The target was ribosomal protein L11 methyltransferase from Gammaproteobacteria.

Target sequence, possibly a single domain: MVANILAGPLRELAPIISTLPRQGGHLGLSGVLATQADSVAQAYQEQFTLDPVAEKEEWCRITGVKK

Starting nanobody, numbered sequentially along the chain: QVQLQESGGGLVMTGGSLRLSCAVSGRTDNVAIAAWFRQAPGKEREFVSGMNLNDGGTYSADSVKDRFTISRDKTKNTVYLQMNSLKPEDTAVYYCAAVDATIDTRYDILEFALYWGQGTQVTVSS

All structures and changes in binding described here were computed, not measured.

Round 1 made three substitutions in the binder's CDR3: E to P at position 111, F to H at 112 and A to S at 113. E111 had formed a salt bridge with target R61, F112 had lain against I17, L20, L27 and L29 while pairing backbones with G28, and A113 had no lasting contact. Predicted affinity was higher, and this became the parent sequence. P111 settled on target L27 and L29, while H112 and S113 made no stable contact. Binder I109 took over the contacts of L110, suggesting that the loop had slipped by one residue into a better register.

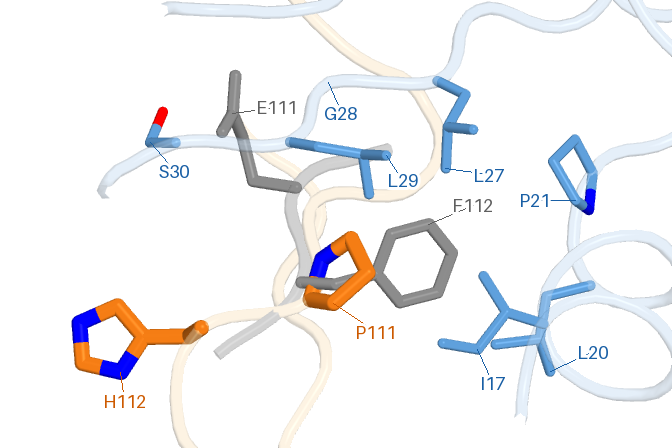
F to H at 112 and E to P at 111 near target I17, L27 and L29, with old side chains gray, new ones orange and target residues blue. Only one of the repeated predictions is pictured each time, with dashes for its possible hydrogen bonds; the discussion ignores those that don't recur across predictions.

Round 2 changed G to L at position 50 in CDR2 and V to F at 99 in CDR3, where the old residues only grazed target I16 and L13, respectively. The pair was predicted to weaken binding greatly. No reliable complex emerged, perhaps because there was too little room for one or both larger side chains.

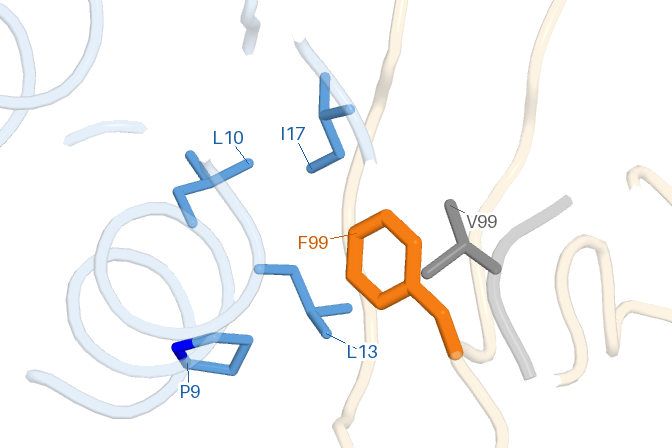
V to F at 99, beside target P9, L10, L13 and I17.

Round 3 tried I to T at position 109 and L to T at 114. I109 had touched target L20 and P21 and made backbone hydrogen bonds with H26 and G28, while L114 had rested on P9. Predicted affinity was lower. T109 kept those contacts and added target L27, but T114 let go of P9, making position 114 the likelier cause.

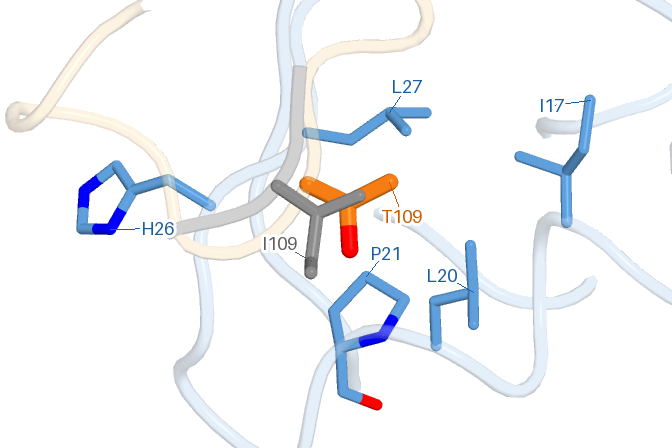
I to T at 109, near target L20, P21, H26 and L27.

In round 4, the leucine on target P9 was changed alone, L to H at position 114. This was predicted to weaken binding. H114 still reached P9, but the binder's framework residue F47 lost its hold on target E12 and L13. A polar ring may have seated the binder less well along this largely hydrophobic helix.

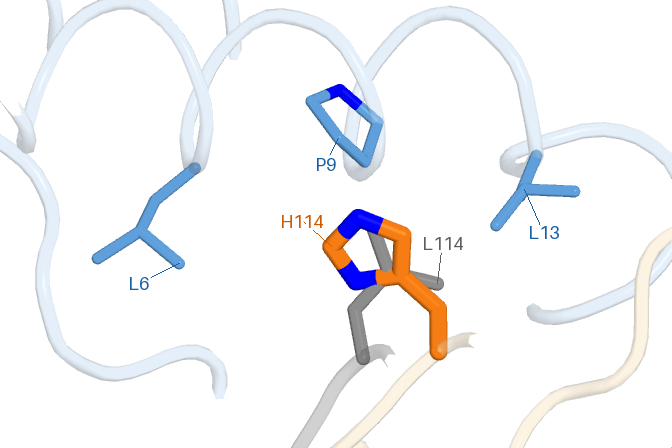
L to H at 114, with target L6, P9 and L13.

Round 5 changed I to W at position 33, a CDR1 residue nestled against target I16, I17 and L20. Predicted affinity fell sharply, and the binder could not be placed with confidence. The indole was probably too large for the space isoleucine had filled.

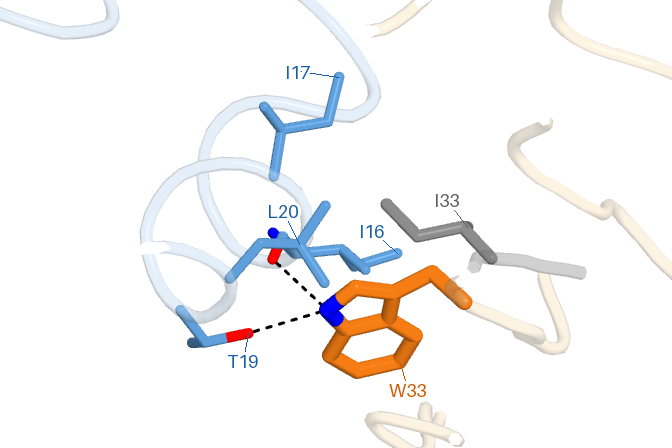
I to W at 33, facing target I16, I17 and L20.

Round 6 combined R to E at position 106 with I to T at 109. R106 had sat near the like charge of target R61, and I109 against L20 and P21. The substitutions were predicted to strengthen binding, and both entered the parent sequence. E106 only brushed target H26, T109 added L27 while keeping its backbone bonds, and binder Y107 gained a hydrogen bond to target R61. Relief of charge repulsion was a plausible reason, though neither substitution was tested alone.

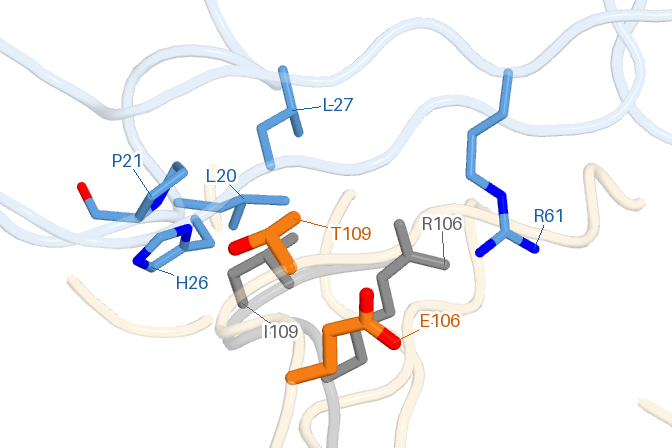
I to T at 109 and R to E at 106, with target L20, H26, L27 and R61.

Round 7 brought I to V at position 33, T to I at 109 and S to Y at 113. I33 had touched target I16, I17 and L20, T109 had touched L20, P21 and L27, and S113 had skimmed N4 and I5. Predicted affinity was essentially unchanged, so the parent sequence stayed. V33 lost target I17, I109 kept the threonine's contacts and Y113 reached V2, while binder Y107 lost its hydrogen bond to target R61. Gains and losses may have cancelled.

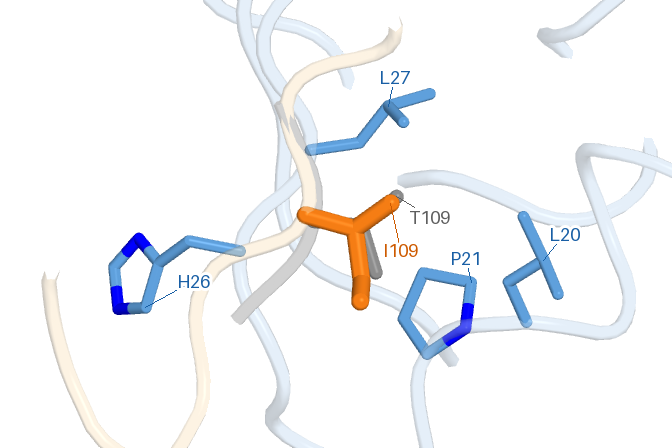
T to I at 109, among target L20, P21, H26 and L27.

Round 8 again used I to V at position 33, now with T to M at 109 and L to W at 114. I33 and T109 had shared target L20, and L114 had covered I5 and P9. Predicted affinity was much lower. V33 lost target I17, M109 lost P21, L27 and the backbone bond to H26, and W114 spread over P9, L10, L13 and I17. The added bulk may have levered CDR3 partly off the target strand.

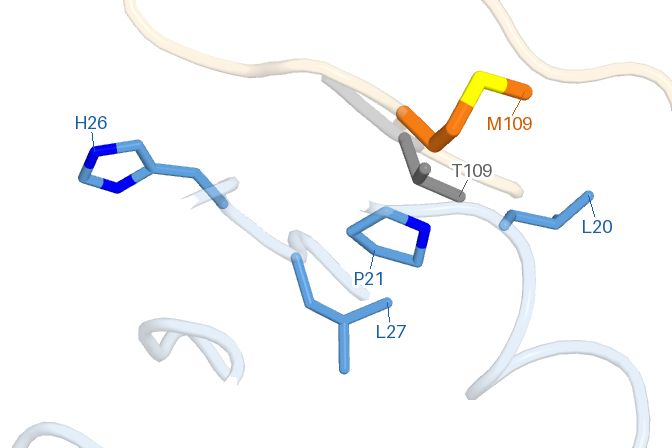
T to M at 109, near target L20, P21, H26 and L27.

Round 9 changed N to D at position 54, E to Q at 106 and P to E at 111. N54 and E106 had lightly touched target L20 and H26, respectively, and P111 had lain on L29. Together they were predicted to weaken binding markedly. E111 regained the salt bridge to target R61 and hydrogen-bonded to S30, but the binder shifted and its N52 lost a bond to the backbone of target T19. Proline's rigidity may have been worth more than the charge pair.

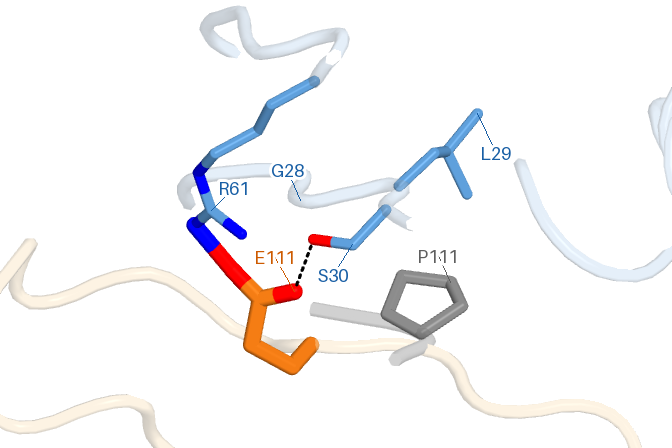
P to E at 111 near target L29, S30 and R61, with the old binder laid onto the new pose.

Round 10 tried Y to N at position 59, T to L at 109 and P to V at 111. Y59 had covered target P15 and I16, T109 had met L20, P21 and L27, and P111 had met L29. Predicted affinity dropped. All those contacts survived, and V111 added backbone bonds to target G28 and S30, although binder N52 lost its bond to the target T19 backbone. The contacts did not clearly explain the result.

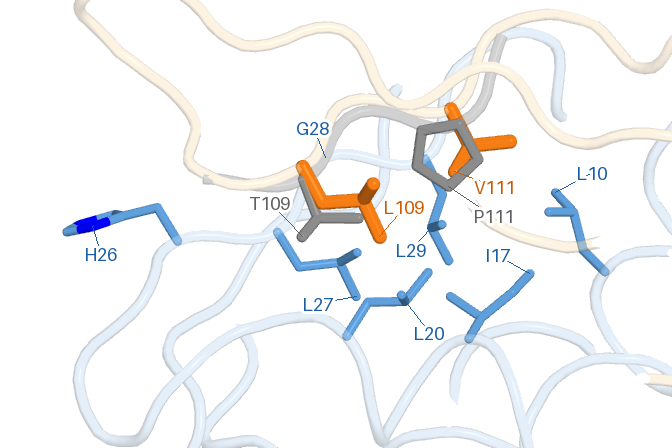
T to L at 109 and P to V at 111, along target L20, L27, G28 and L29.

In round 11, the substitutions were V to W at position 99 and Y to F at 107. V99 had grazed target I5 and L13, whereas Y107 had spanned H26, L27, G28, R61 and T63 and hydrogen-bonded to R61. The pair was predicted to weaken binding. The binder moved, with W99 reaching target I17 and F107 retaining only its packing against R61 and T63. Either the extra bulk or the missing hydroxyl could have been responsible.

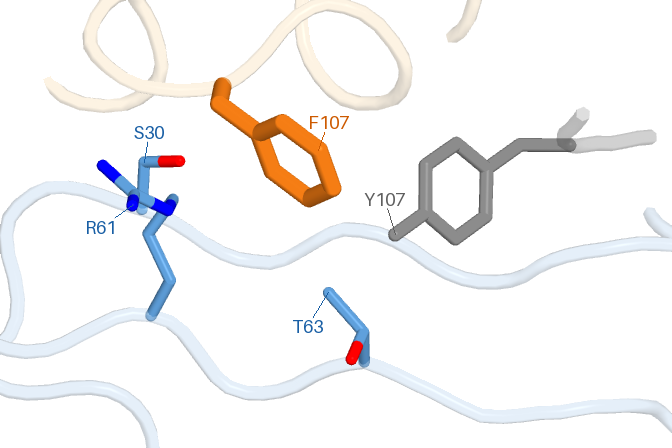
Y to F at 107 near target S30, R61 and T63, with the old binder superposed on the new pose.

Round 12 made one substitution, T to S at position 109, whose side chain had contacted target L20, P21 and L27. Predicted affinity was lower. Serine kept the backbone bonds but lost L27, and binder Y107 came away from target R61. Threonine's methyl group apparently filled a small hydrophobic space and helped steady the loop.

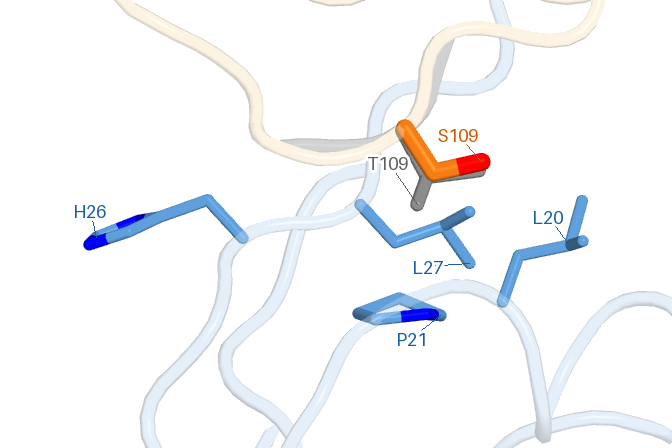
T to S at 109, beside target L20, P21 and L27.

Round 13 changed N to Y at position 52 in CDR2, where asparagine had hydrogen-bonded to both the side chain and backbone of target T19. The predicted weakening of binding was large, and no trustworthy arrangement of the complex was found. A bulky ring probably could not reproduce such close polar contacts.

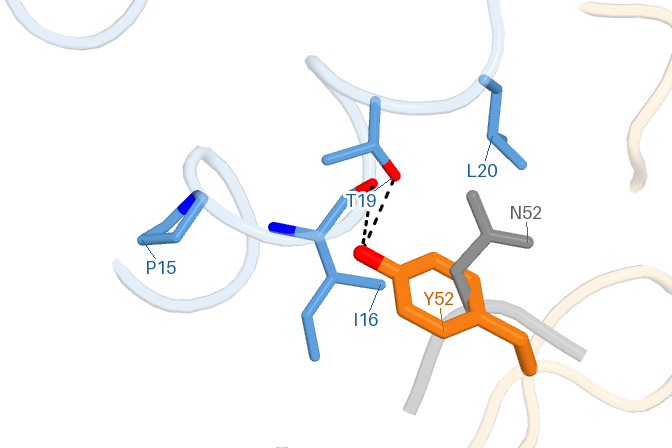
N to Y at 52, near target I16, T19 and L20.

Round 14 stayed in CDR2, with G to Y at position 50 and Y to E at 59. G50 had just reached target I16, and Y59 had covered P15 and I16. Predicted affinity was far lower. Y50 pressed against target L13 and I16, E59 made no lasting contact, and the binder shifted, its F47 losing I16 and the hydrogen bond to E12. Crowding at 50 and loss of the aromatic cover at 59 may both have contributed.

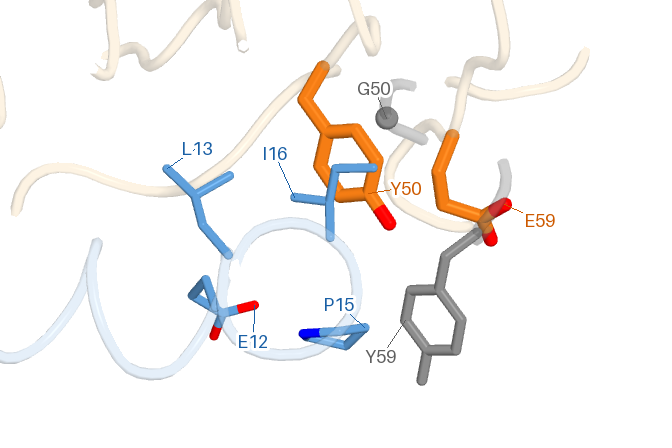
G to Y at 50 and Y to E at 59 near target E12, L13, P15 and I16, with the old binder overlaid on the new pose.

Round 15 introduced Y to R at position 107 and L to R at 114. Y107 had lain across the target strands around R61, and L114 on I5 and P9. This was predicted to weaken binding severely. There was no dependable model to inspect, but one new positive charge would presumably have faced target R61 and the other a nonpolar patch.

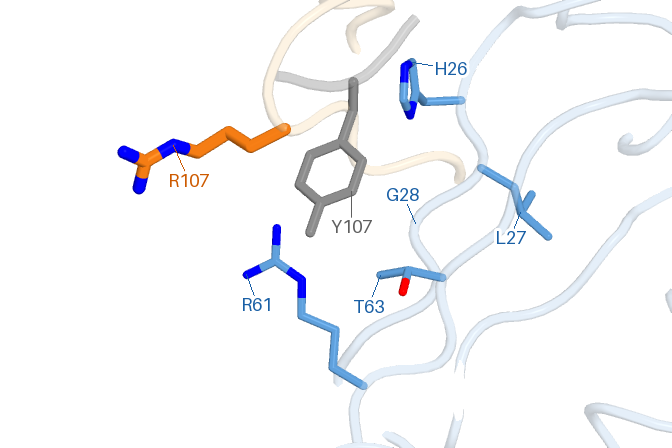
Y to R at 107, with target H26, R61 and T63.

Round 16 combined D to G at position 108, H to I at 112 and L to I at 114. D108 had made a salt bridge with target R22, touched G25 and hydrogen-bonded to the H26 backbone; H112 had brushed N4 and I5, and L114 had covered I5 and P9. Predicted affinity went down. G108 scarcely reached target H26, I112 engaged G28 and L29, and I114 moved to L6. The loop seemed to have rearranged, though no single substitution could be blamed.

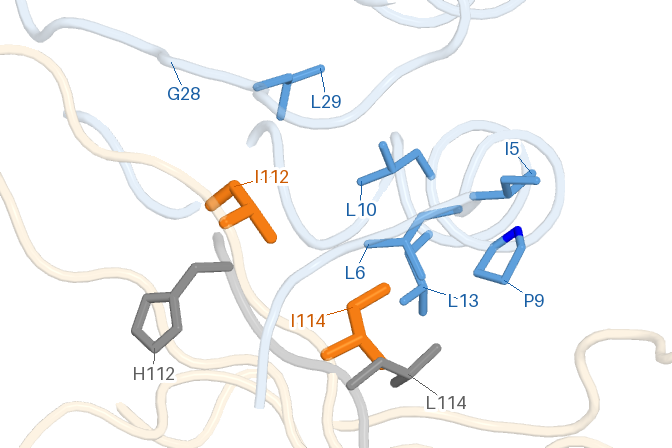
L to I at 114 and H to I at 112, near target I5, L6, P9 and L29.

Round 17 changed only H to M at position 112, which had been in glancing contact with target N4 and I5. It was predicted to weaken binding. M112 reached target I17 and L29, as the original phenylalanine had, while binder N52 lost its bond to the target T19 backbone. A hydrophobic side chain here may have drawn the loop out of its preferred arrangement.

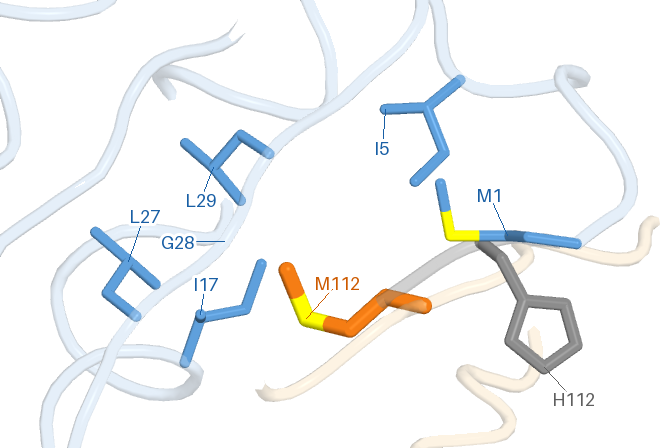
H to M at 112, with target I5, I17 and L29.

Round 18 tried T to K at position 109, L to N at 110 and H to Q at 112. T109 had held target L20, P21 and L27 and paired with H26 and G28, L110 had rested on G28, and H112 had skimmed N4 and I5. Predicted affinity was lower. The binder shifted, K109 and Q112 had no stable partners, and N110 only grazed target N4. Lysine's charge probably suited the hydrophobic site poorly.

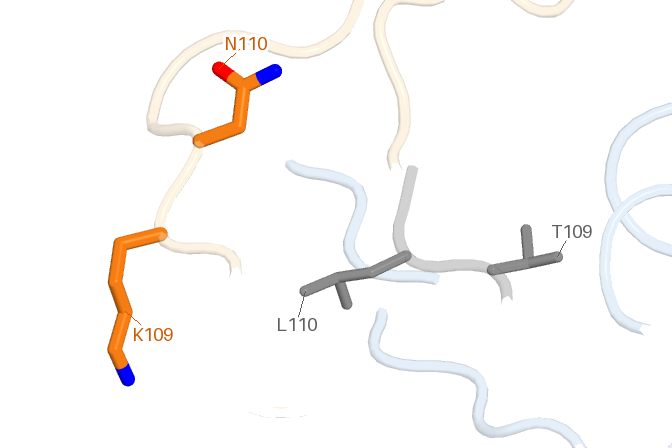
T to K at 109 and L to N at 110, with the old binder laid onto the new pose and no target residue near enough to draw.

Round 19 tested D to G at position 108 alone, removing the aspartate that had engaged target R22, G25 and H26. The substitution was predicted to strengthen binding and was kept. G108 made only faint contact with H26, and binder Y107 no longer packed against target H26, L27 and G28, so these contact changes did not explain the gain. Glycine may have relieved backbone strain, and an exposed salt bridge is often worth little. In hindsight, the loss in round 16 more likely came from positions 112 or 114.

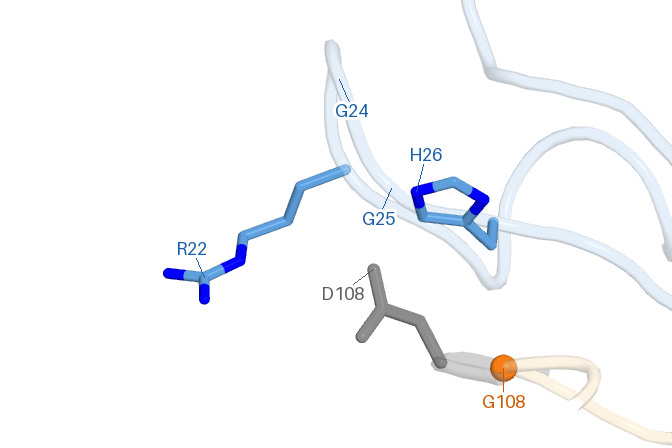
D to G at 108, beside target R22, G25 and H26.

The best design came from round 19, with predicted affinity far higher than at the start and a confidently modelled interface. It carried E106, G108, T109, P111, H112 and S113, all in CDR3.

Its sequence was: QVQLQESGGGLVMTGGSLRLSCAVSGRTDNVAIAAWFRQAPGKEREFVSGMNLNDGGTYSADSVKDRFTISRDKTKNTVYLQMNSLKPEDTAVYYCAAVDATIDTEYGTLPHSLYWGQGTQVTVSS

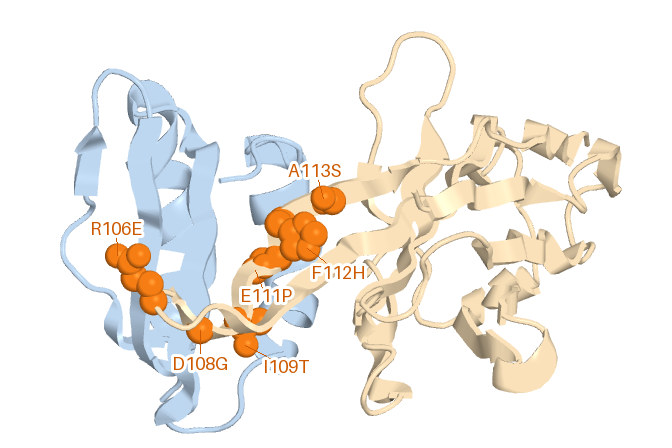
The whole final complex, with the target pale blue, the binder pale orange and side chains that differ from the start as orange spheres.

On the target's strands, the predictions favored a CDR3 that paired its backbone with H26 and G28. Binder position 109 suited a compact, branched residue, threonine or probably isoleucine, against target L20, P21 and L27, whereas serine seemed too small. The favored loop had tyrosine at 107 against target R61 and T63, glycine at 108, leucine at 110, proline at 111 over target L27 and L29, and leucine at 114 on target I5 and P9. Histidine was preferred to methionine at 112.

On the target's helical face, the predictions favored keeping the binder's original residues: hydrophobic I33 and aromatic Y59 around target I16, the untested framework pair F37 and F47 on target E12 and L13, and small, polar N52 on target T19. They argued against large rings at binder positions 33 and 52 and, on the weaker evidence of combined substitutions, against bulk at 50 or 99 and positive charge near target R61 or the hydrophobic patches. Extra contacts brought no predicted benefit when they came with a shift of the whole binder.